# Changing a nanobody against a bacterial response regulatory domain

The target was a bacterial response regulatory domain-containing protein: METSPKSILIIDDEEAIVLLLTTIFGLYGYTSHSCTQPLHAFRMAEELKPDLIILDIAMPEKDGYEICVELKASPSTRNIPIIMLTALALNQDRRKGLEAGADGFVFKPFDPQVVMAEIGRLLS

The starting nanobody, numbered sequentially along its chain: EVQLVESGGGLVQAGGSLRLSCVASGIIVGINLLAWYRQPPGNERDWVATIFGEIIMYADSVKGRFTVSRDNAKNTLYLQMNSLEPEDTATYYCWDLKGNIWGQGTLVTVSS

Computed backbone of the complex, before any changes:
């Protein structure tokens, strides 16, 4: 594996989800950072340059599709893999996410093993 | 060494209830992230619920019918299953994330 830990930025306005994901990622040896204010997400990604982004779709003020488009449009962040968190049984969210440039998807409420499998796929 | 042992499975009529137990050793149930999974006959394992501290998350298919709880003194995780349906028929497994350890499973059969 890599000699330094990979970092993950979690963009989700739900603090309980952020805490759960931070804990899971830490147990797998990742460093994580969180952004609970969607209007700040682009700047945080640009400053932190994480190895991967977990991005919630349904957030107040600015949804995950908008953030995904911004991240993929910028040369500084476009190469960062993005996994979107999407509501269960909404295949149209998957389609819109792919159009916005998302690299992977995890359904909410999420299975911890599915989250980790998707991260492993994108960071390998 | 981490070990997880499930029990409490059996045959139950649709609409009935069962409580499954997962007795743990080598970990502390109140601290570790634990989950319940189930494997219906001939199918892949499906996630049922996760517990970590005060955070509990349920799959949509069981939300409102199943409840996770724990007894720290007995180092035991529970799954209370109410309003059981034939589709809940499966072998139920307890899982520890940190060690990636599974129990041997306990079979639940729900008859119509």
């Amino acid at each position: 594996m890599e000699t330094s830990p990979k970092s993950i930025l979690i963009i989700d306005d739900e603090e309980a989800i952020v805490l759960l994901l931070t804990t899971i990622f830490g147990l797998y040896g990742y460093t994580s950072h969180s952004c609970t204010q969607p209007l700040h997400a682009f700047r945080m990604a640009e400053e932190l340059k994480p190895d991967l982004i977990i991005l919630d779709i349904a957030m107040p003020e600015k949804d995950g599709y908008e953030i995904c488009v911004e991240l993929k449009a910028s040369p500084s962040t476009r190469n960062i893999p993005i996994i979107m968190l999407t509501a269960l049984a909404l295949n149209q969210d998957r389609r819109k996410g792919l159009e916005a440039g998302a690299d992977g998807f995890v359904f909410k409420p999420f299975d911890p093993q599915v989250v980790m499998a998707e991260i492993g796929r994108l960071l390998s | 060494e981490v070990q997880l042992v499930e029990s409490g499975g059996g045959l139950v009529q649709a609409g009935g209830s069962l409580r499954l137990s997962c007795v743990a050793s080598g970990i502390i149930v109140g601290i570790n992230l634990l989950a319940w999974y189930r494997q219906p006959p001939g199918n892949e394992r499906d996630w049922v619920a996760t517990i970590f501290g005060e955070i509990i998350m349920y799959a949509d298919s069981v939300k409102g019918r199943f409840t996770v709880s724990r007894d720290n003194a007995k180092n035991t995780l529970y799954l209370q299953m109410n309003s059981l349906e034939p589709e809940d028929t499966a072998t139920y497994y307890c899982w520890d994330l940190k060690g990636n350890i599974w129990g041997q499973g306990t079979l639940v059969t729900v008859s119509s």

Every structure and binding effect here came from computation, and none was measured.

## L97->Y

My guess, from the prediction, is that L97->Y greatly weakened binding. In the starting design, this CDR3 leucine rested against the target's I24, L27 and Y28. With tyrosine, the complex could not be modelled confidently. Perhaps a rigid ring with a polar tip was too much for that hydrophobic patch. Leucine stayed.

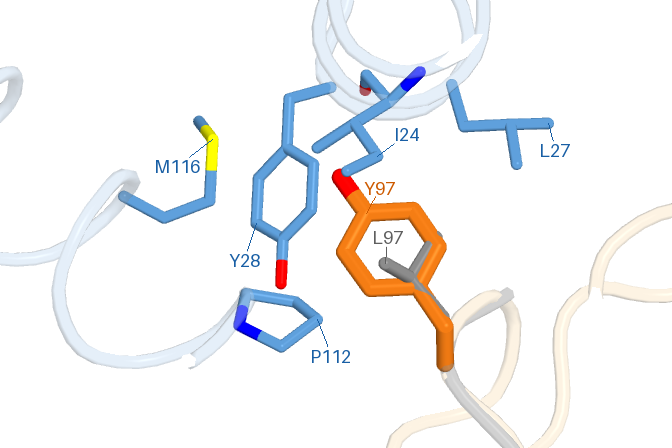
L97->Y, laid onto the earlier pose near target I24, L27 and Y28, with the old side chain gray, the new one orange and the target's residues blue. Dashes in these pictures mark polar contacts in a single prediction; the text goes by what most predictions agree on, which may be fewer bonds.

## M57->A

Next came M57->A, a large predicted regression from the best design so far, still the starting one. This CDR2 methionine had reached the target's L20, P109 and F110, and the mutant had no reliable placement. Alanine was probably too short to span that gap, and it was dropped.

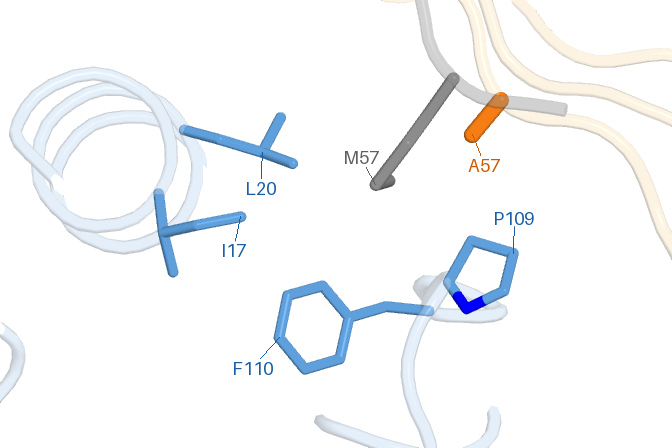
M57->A beside target L20, P109 and F110.

## L33->I

Versus the best design so far, L33->I was predicted to bind better. The CDR1 leucine had leaned on the target's I24. Isoleucine held that contact and added the target's T23. It is just as hydrophobic but branches nearer the backbone, a shape that apparently suited this helix. We carried I33 forward.

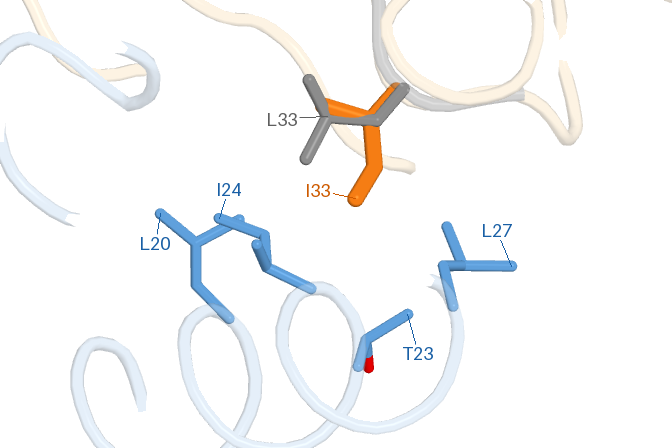
L33->I beside target T23 and I24.

## I33->V and L97->S

It would seem that I33->V with L97->S left predicted affinity far lower. The old residues had together covered the target's T23, I24, L27 and Y28, whereas the mutant found no dependable pose. Both changes removed hydrophobic bulk, so I cannot apportion the blame. Neither was kept.

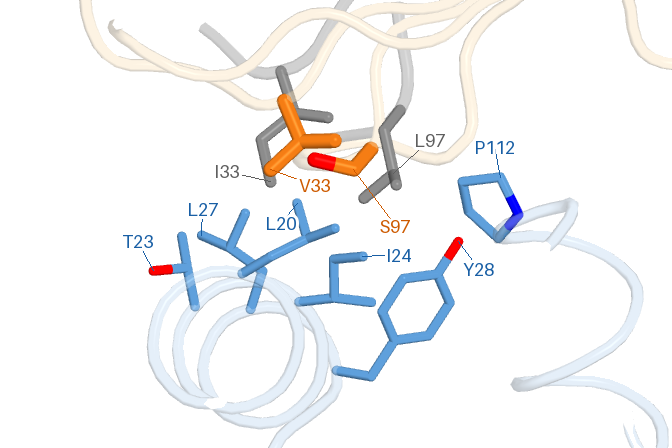
I33->V and L97->S near target T23, I24, L27 and Y28.

## I55->T

In terms of modelled binding, I55->T presumably put the binder on par with the best design so far. This CDR2 isoleucine had lain against the target's A16 and L19, while threonine only grazed A16.

Elsewhere, the binder's I33 traded the target's I24 for L20, and its L97 gained the target's P112. Its F52 and W102 lost the target's T23 and Q113, respectively. Those shifts may have balanced out, and I55 remained.

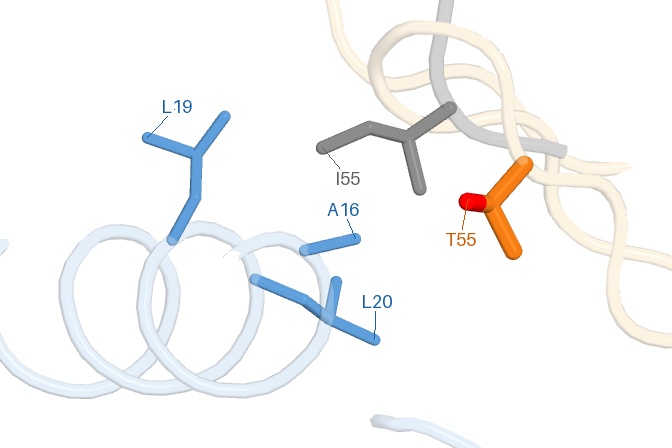
I55->T near target A16, L19 and L20.

## I33->V and I55->D

My reading of the prediction is that I33->V with I55->D sharply weakened binding. The isoleucines had met the target's T23 and I24, and its A16 and L19, respectively. No trustworthy complex emerged without them. Valine shortened one side chain, and aspartate brought a charge to a nonpolar surface. Either could have hurt, and both were discarded.

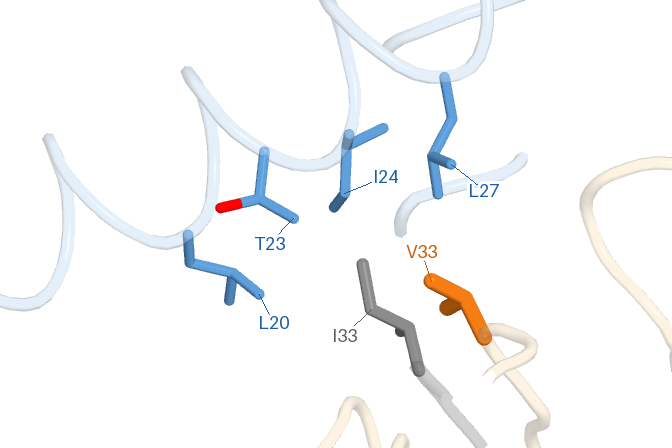
I33->V near target L20, T23 and I24.

## M57->Q

For M57->Q, the computed verdict was an improvement on the best design so far. Glutamine retained methionine's contacts with the target's L20 and F110 but let go of P109, while the binder's W95 gained the target's P112.

Glutamine has roughly methionine's reach, which alanine lacked, so length may have mattered more than hydrophobicity here. The contacts do not clearly explain the gain itself. Q57 joined I33.

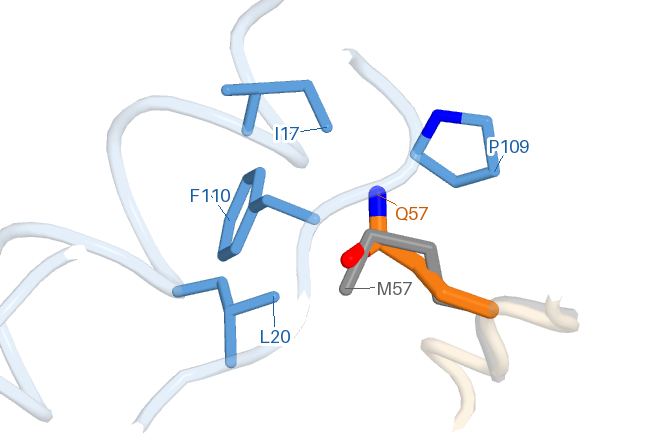
M57->Q beside target L20, P109 and F110.

## Q57->M and L97->F

Against the best design so far, Q57->M with L97->F was expected to bind far worse. Q57 had touched the target's L20 and F110, and L97 its I24, L27 and Y28, but this mutant could not be placed with confidence.

We had already seen this same sequence form a complex with M57 and L97, so the lost pose pointed to phenylalanine. It also suggested that tyrosine's trouble had been the ring, more than the hydroxyl. We kept neither change.

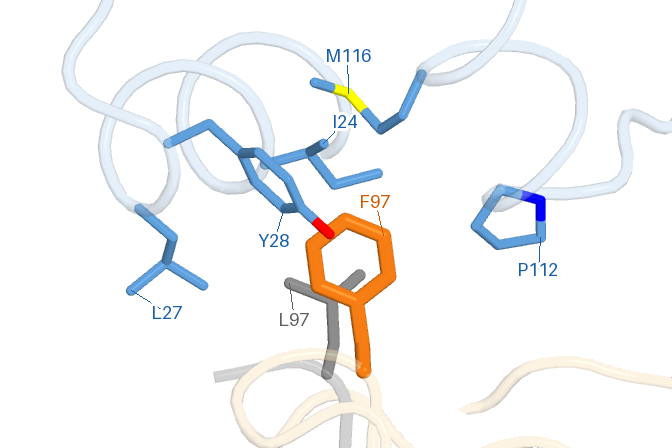
L97->F near target I24, L27 and Y28.

## Y58->W and K98->G

It appeared that Y58->W with K98->G left computed affinity higher. At CDR2 position 58, both rings merely brushed the target's P109. In CDR3, lysine had pressed on the target's L27, which glycine hardly reached. Meanwhile, contact with the target's P112 passed from the binder's W95 to its L97.

A more flexible loop might have let L97 settle, but the contacts offer no firm explanation, and neither change was tested alone. Both went forward.

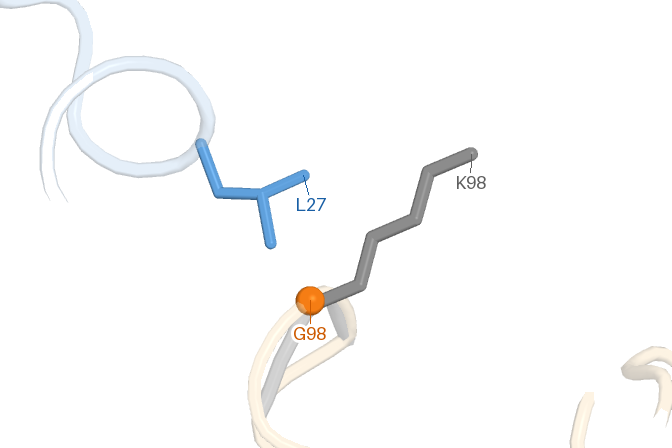
K98->G beside target L27.

## F52->H

As for predicted binding, F52->H presumably made the binder inferior to the best design so far. The CDR2 phenylalanine had covered the target's L20 and T23, and histidine held only T23. A smaller, more polar ring was probably a poorer partner for that leucine. F52 stayed.

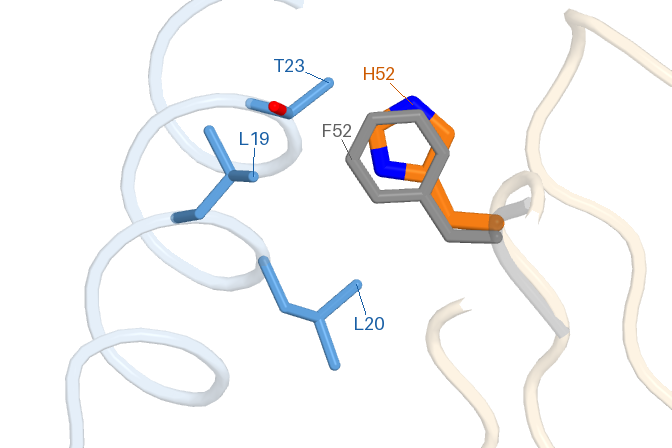
F52->H beside target L20 and T23.

## T50->N

Going by the model, my guess is that T50->N weakened binding a great deal. This CDR2 threonine had only skimmed the target's L20 and P112. Asparagine sat against P112 and formed a hydrogen bond to the target's F110 backbone. The binder's Q57 and W95 also regained the target's F110 and P112, respectively.

So the added contacts do not account for the result. One possibility is that burying an amide cost more than the hydrogen bond repaid. We stayed with threonine.

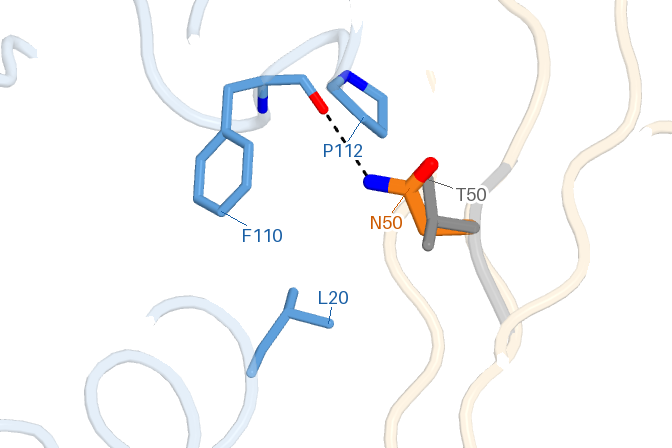
T50->N near target L20, F110 and P112.

## L97->M

Then came L97->M, a predicted step back from the best design so far. Methionine touched the target's I24, L27, Y28 and P112, just as leucine had, so the contacts alone do not explain the loss. A flexible, unbranched chain may have filled the space less snugly. L97 was retained.

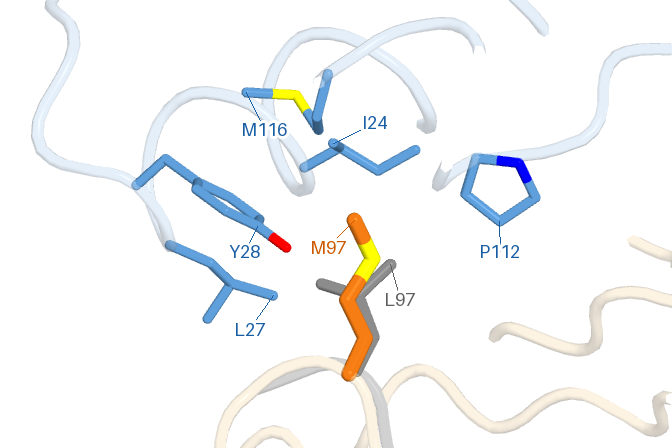
L97->M among target I24, L27, Y28 and P112.

## L97->R

Compared with the best design so far, L97->R was modelled as binding much worse. Leucine's fit among the target's I24, L27, Y28 and P112 gave way to an uncertain pose. That patch offered no acidic partner for arginine, whose length and charge were both likely unwelcome. It was set aside.

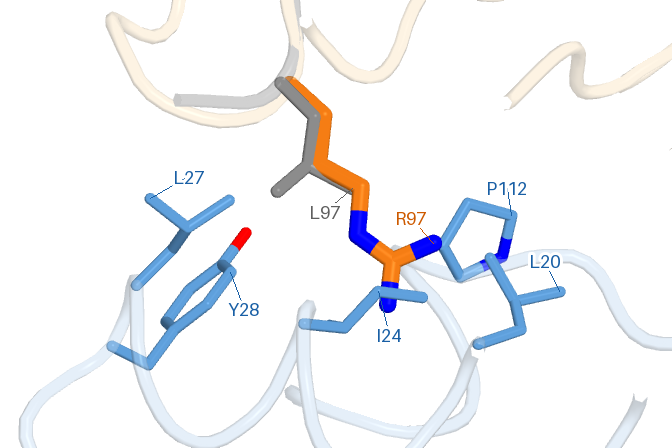
L97->R, laid onto the earlier pose near target I24, L27, Y28 and P112.

## F52->N

It would seem that F52->N left expected affinity much lower. Where phenylalanine had lain across the target's L20 and T23, asparagine made only glancing contact with L19 and L20. Taken with histidine, this suggested that the loss grew as the side chain became smaller and more polar. Again, F52 stayed.

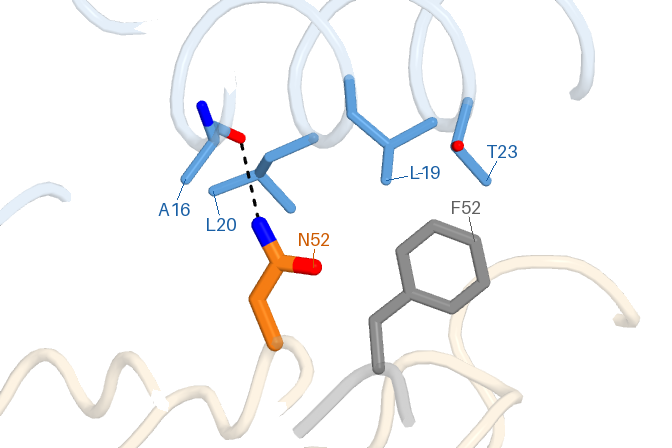
F52->N near target L19, L20 and T23.

## I33->N

In terms of computed binding, I33->N presumably left the binder far inferior to the best design so far. Asparagine gave up the target's T23 and I24 and met L27 instead. The binder's L97 then lost its packing against the target's L27 and Y28, though it gained a backbone hydrogen bond with Y28. The binder's Q57 picked up the target's F110.

I infer that a polar group at 33 also unsettled the neighbouring hydrophobic contacts. We held on to I33.

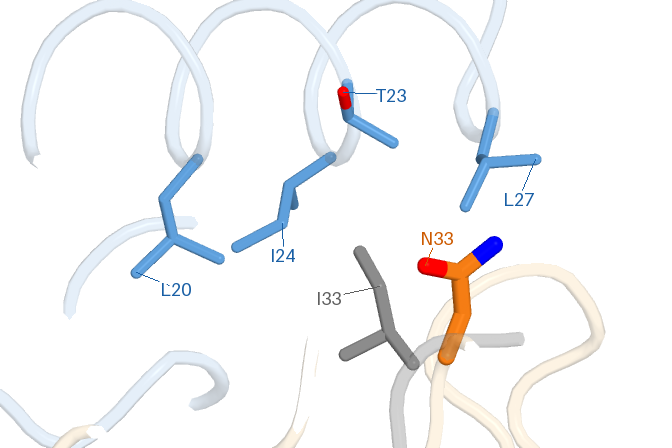
I33->N near target T23, I24 and L27.

## F52->T and L97->Q

I take the prediction to mean that F52->T with L97->Q severely weakened binding. F52 had covered the target's L20 and T23, and L97 its I24, L27, Y28 and P112. With both made polar, no convincing complex was found. Each position had already proved sensitive alone, so either change might have sufficed. Neither was adopted.

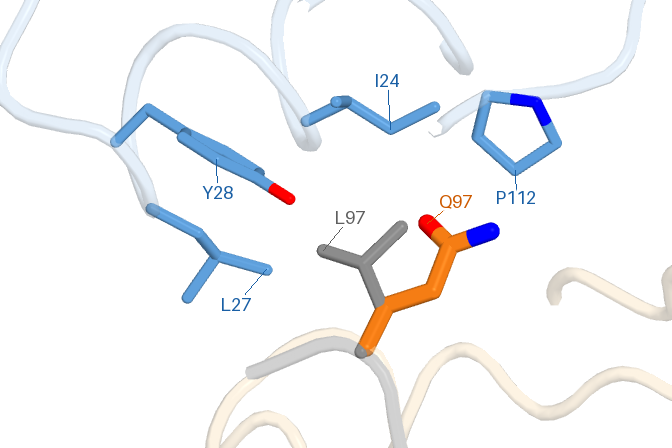
L97->Q, laid onto the earlier pose near target I24, L27, Y28 and P112.

## I55->L and L97->S

For I55->L with L97->S, the computed verdict was a large regression from the best design so far. I55 had rested on the target's A16, L19 and L20, and L97 on its I24, L27, Y28 and P112. The mutant's placement was unreliable. I suspect serine, since position 55 had tolerated threonine, but the changes were not separated. Both were dropped.

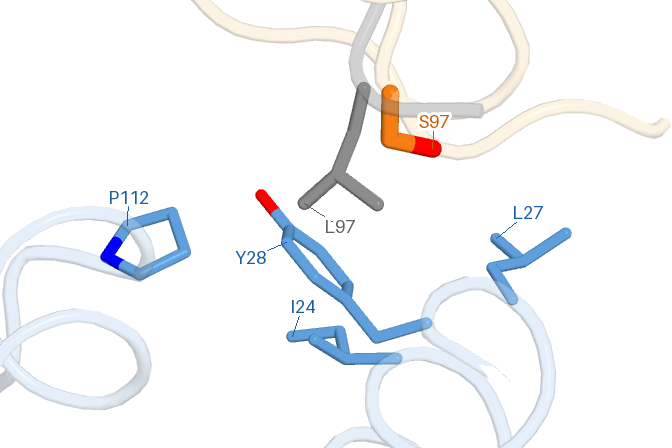
L97->S, laid onto the earlier pose near target I24, L27, Y28 and P112.

## The design and its target

The best design overall carried L33->I, M57->Q, Y58->W and K98->G: EVQLVESGGGLVQAGGSLRLSCVASGIIVGINILAWYRQPPGNERDWVATIFGEIIQWADSVKGRFTVSRDNAKNTLYLQMNSLEPEDTATYYCWDLGGNIWGQGTLVTVSS

It was predicted to bind far better than the starting nanobody, with moderate confidence in the modelled interface.

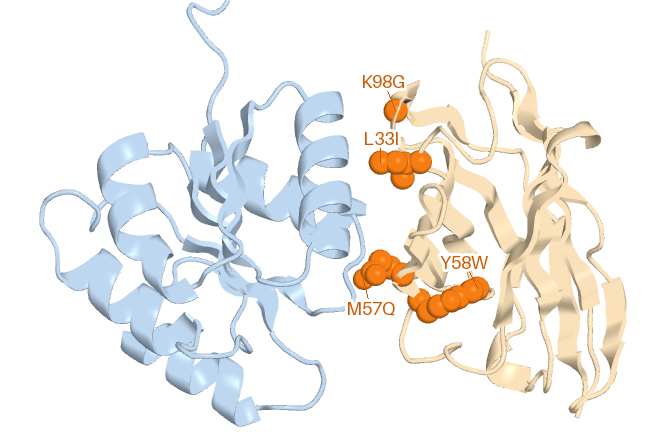
The whole final complex, target pale blue and binder pale orange, with L33->I, M57->Q, Y58->W and K98->G shown as orange spheres.

So what did this target want? The predictions favored well-fitted hydrophobic side chains along its helical surface from A16 to Y28. On the binder, that meant leucine at 97 against the target's I24, L27, Y28 and P112, isoleucine at 33 against T23 and I24, and phenylalanine at 52 against L20 and T23. The binder's I55 covered the target's A16, L19 and L20, although threonine did about as well.

The other side of the interface rested on binder residues that were never varied. W47 lay across the target's P109 through P112, Y37 hydrogen-bonded to its D111, and Y37, W95 and W102 met its Q113. Binder position 57 appeared to need length, with glutamine preferred even though it was no longer a main contact in the final model. W58 and G98 were favored as a pair.

The predictions argued against aromatic rings, arginine and, less strongly, methionine at binder position 97. They also disfavored smaller polar residues at 52, alanine at 57, and asparagine at 33 or 50, even when it brought a new hydrogen bond.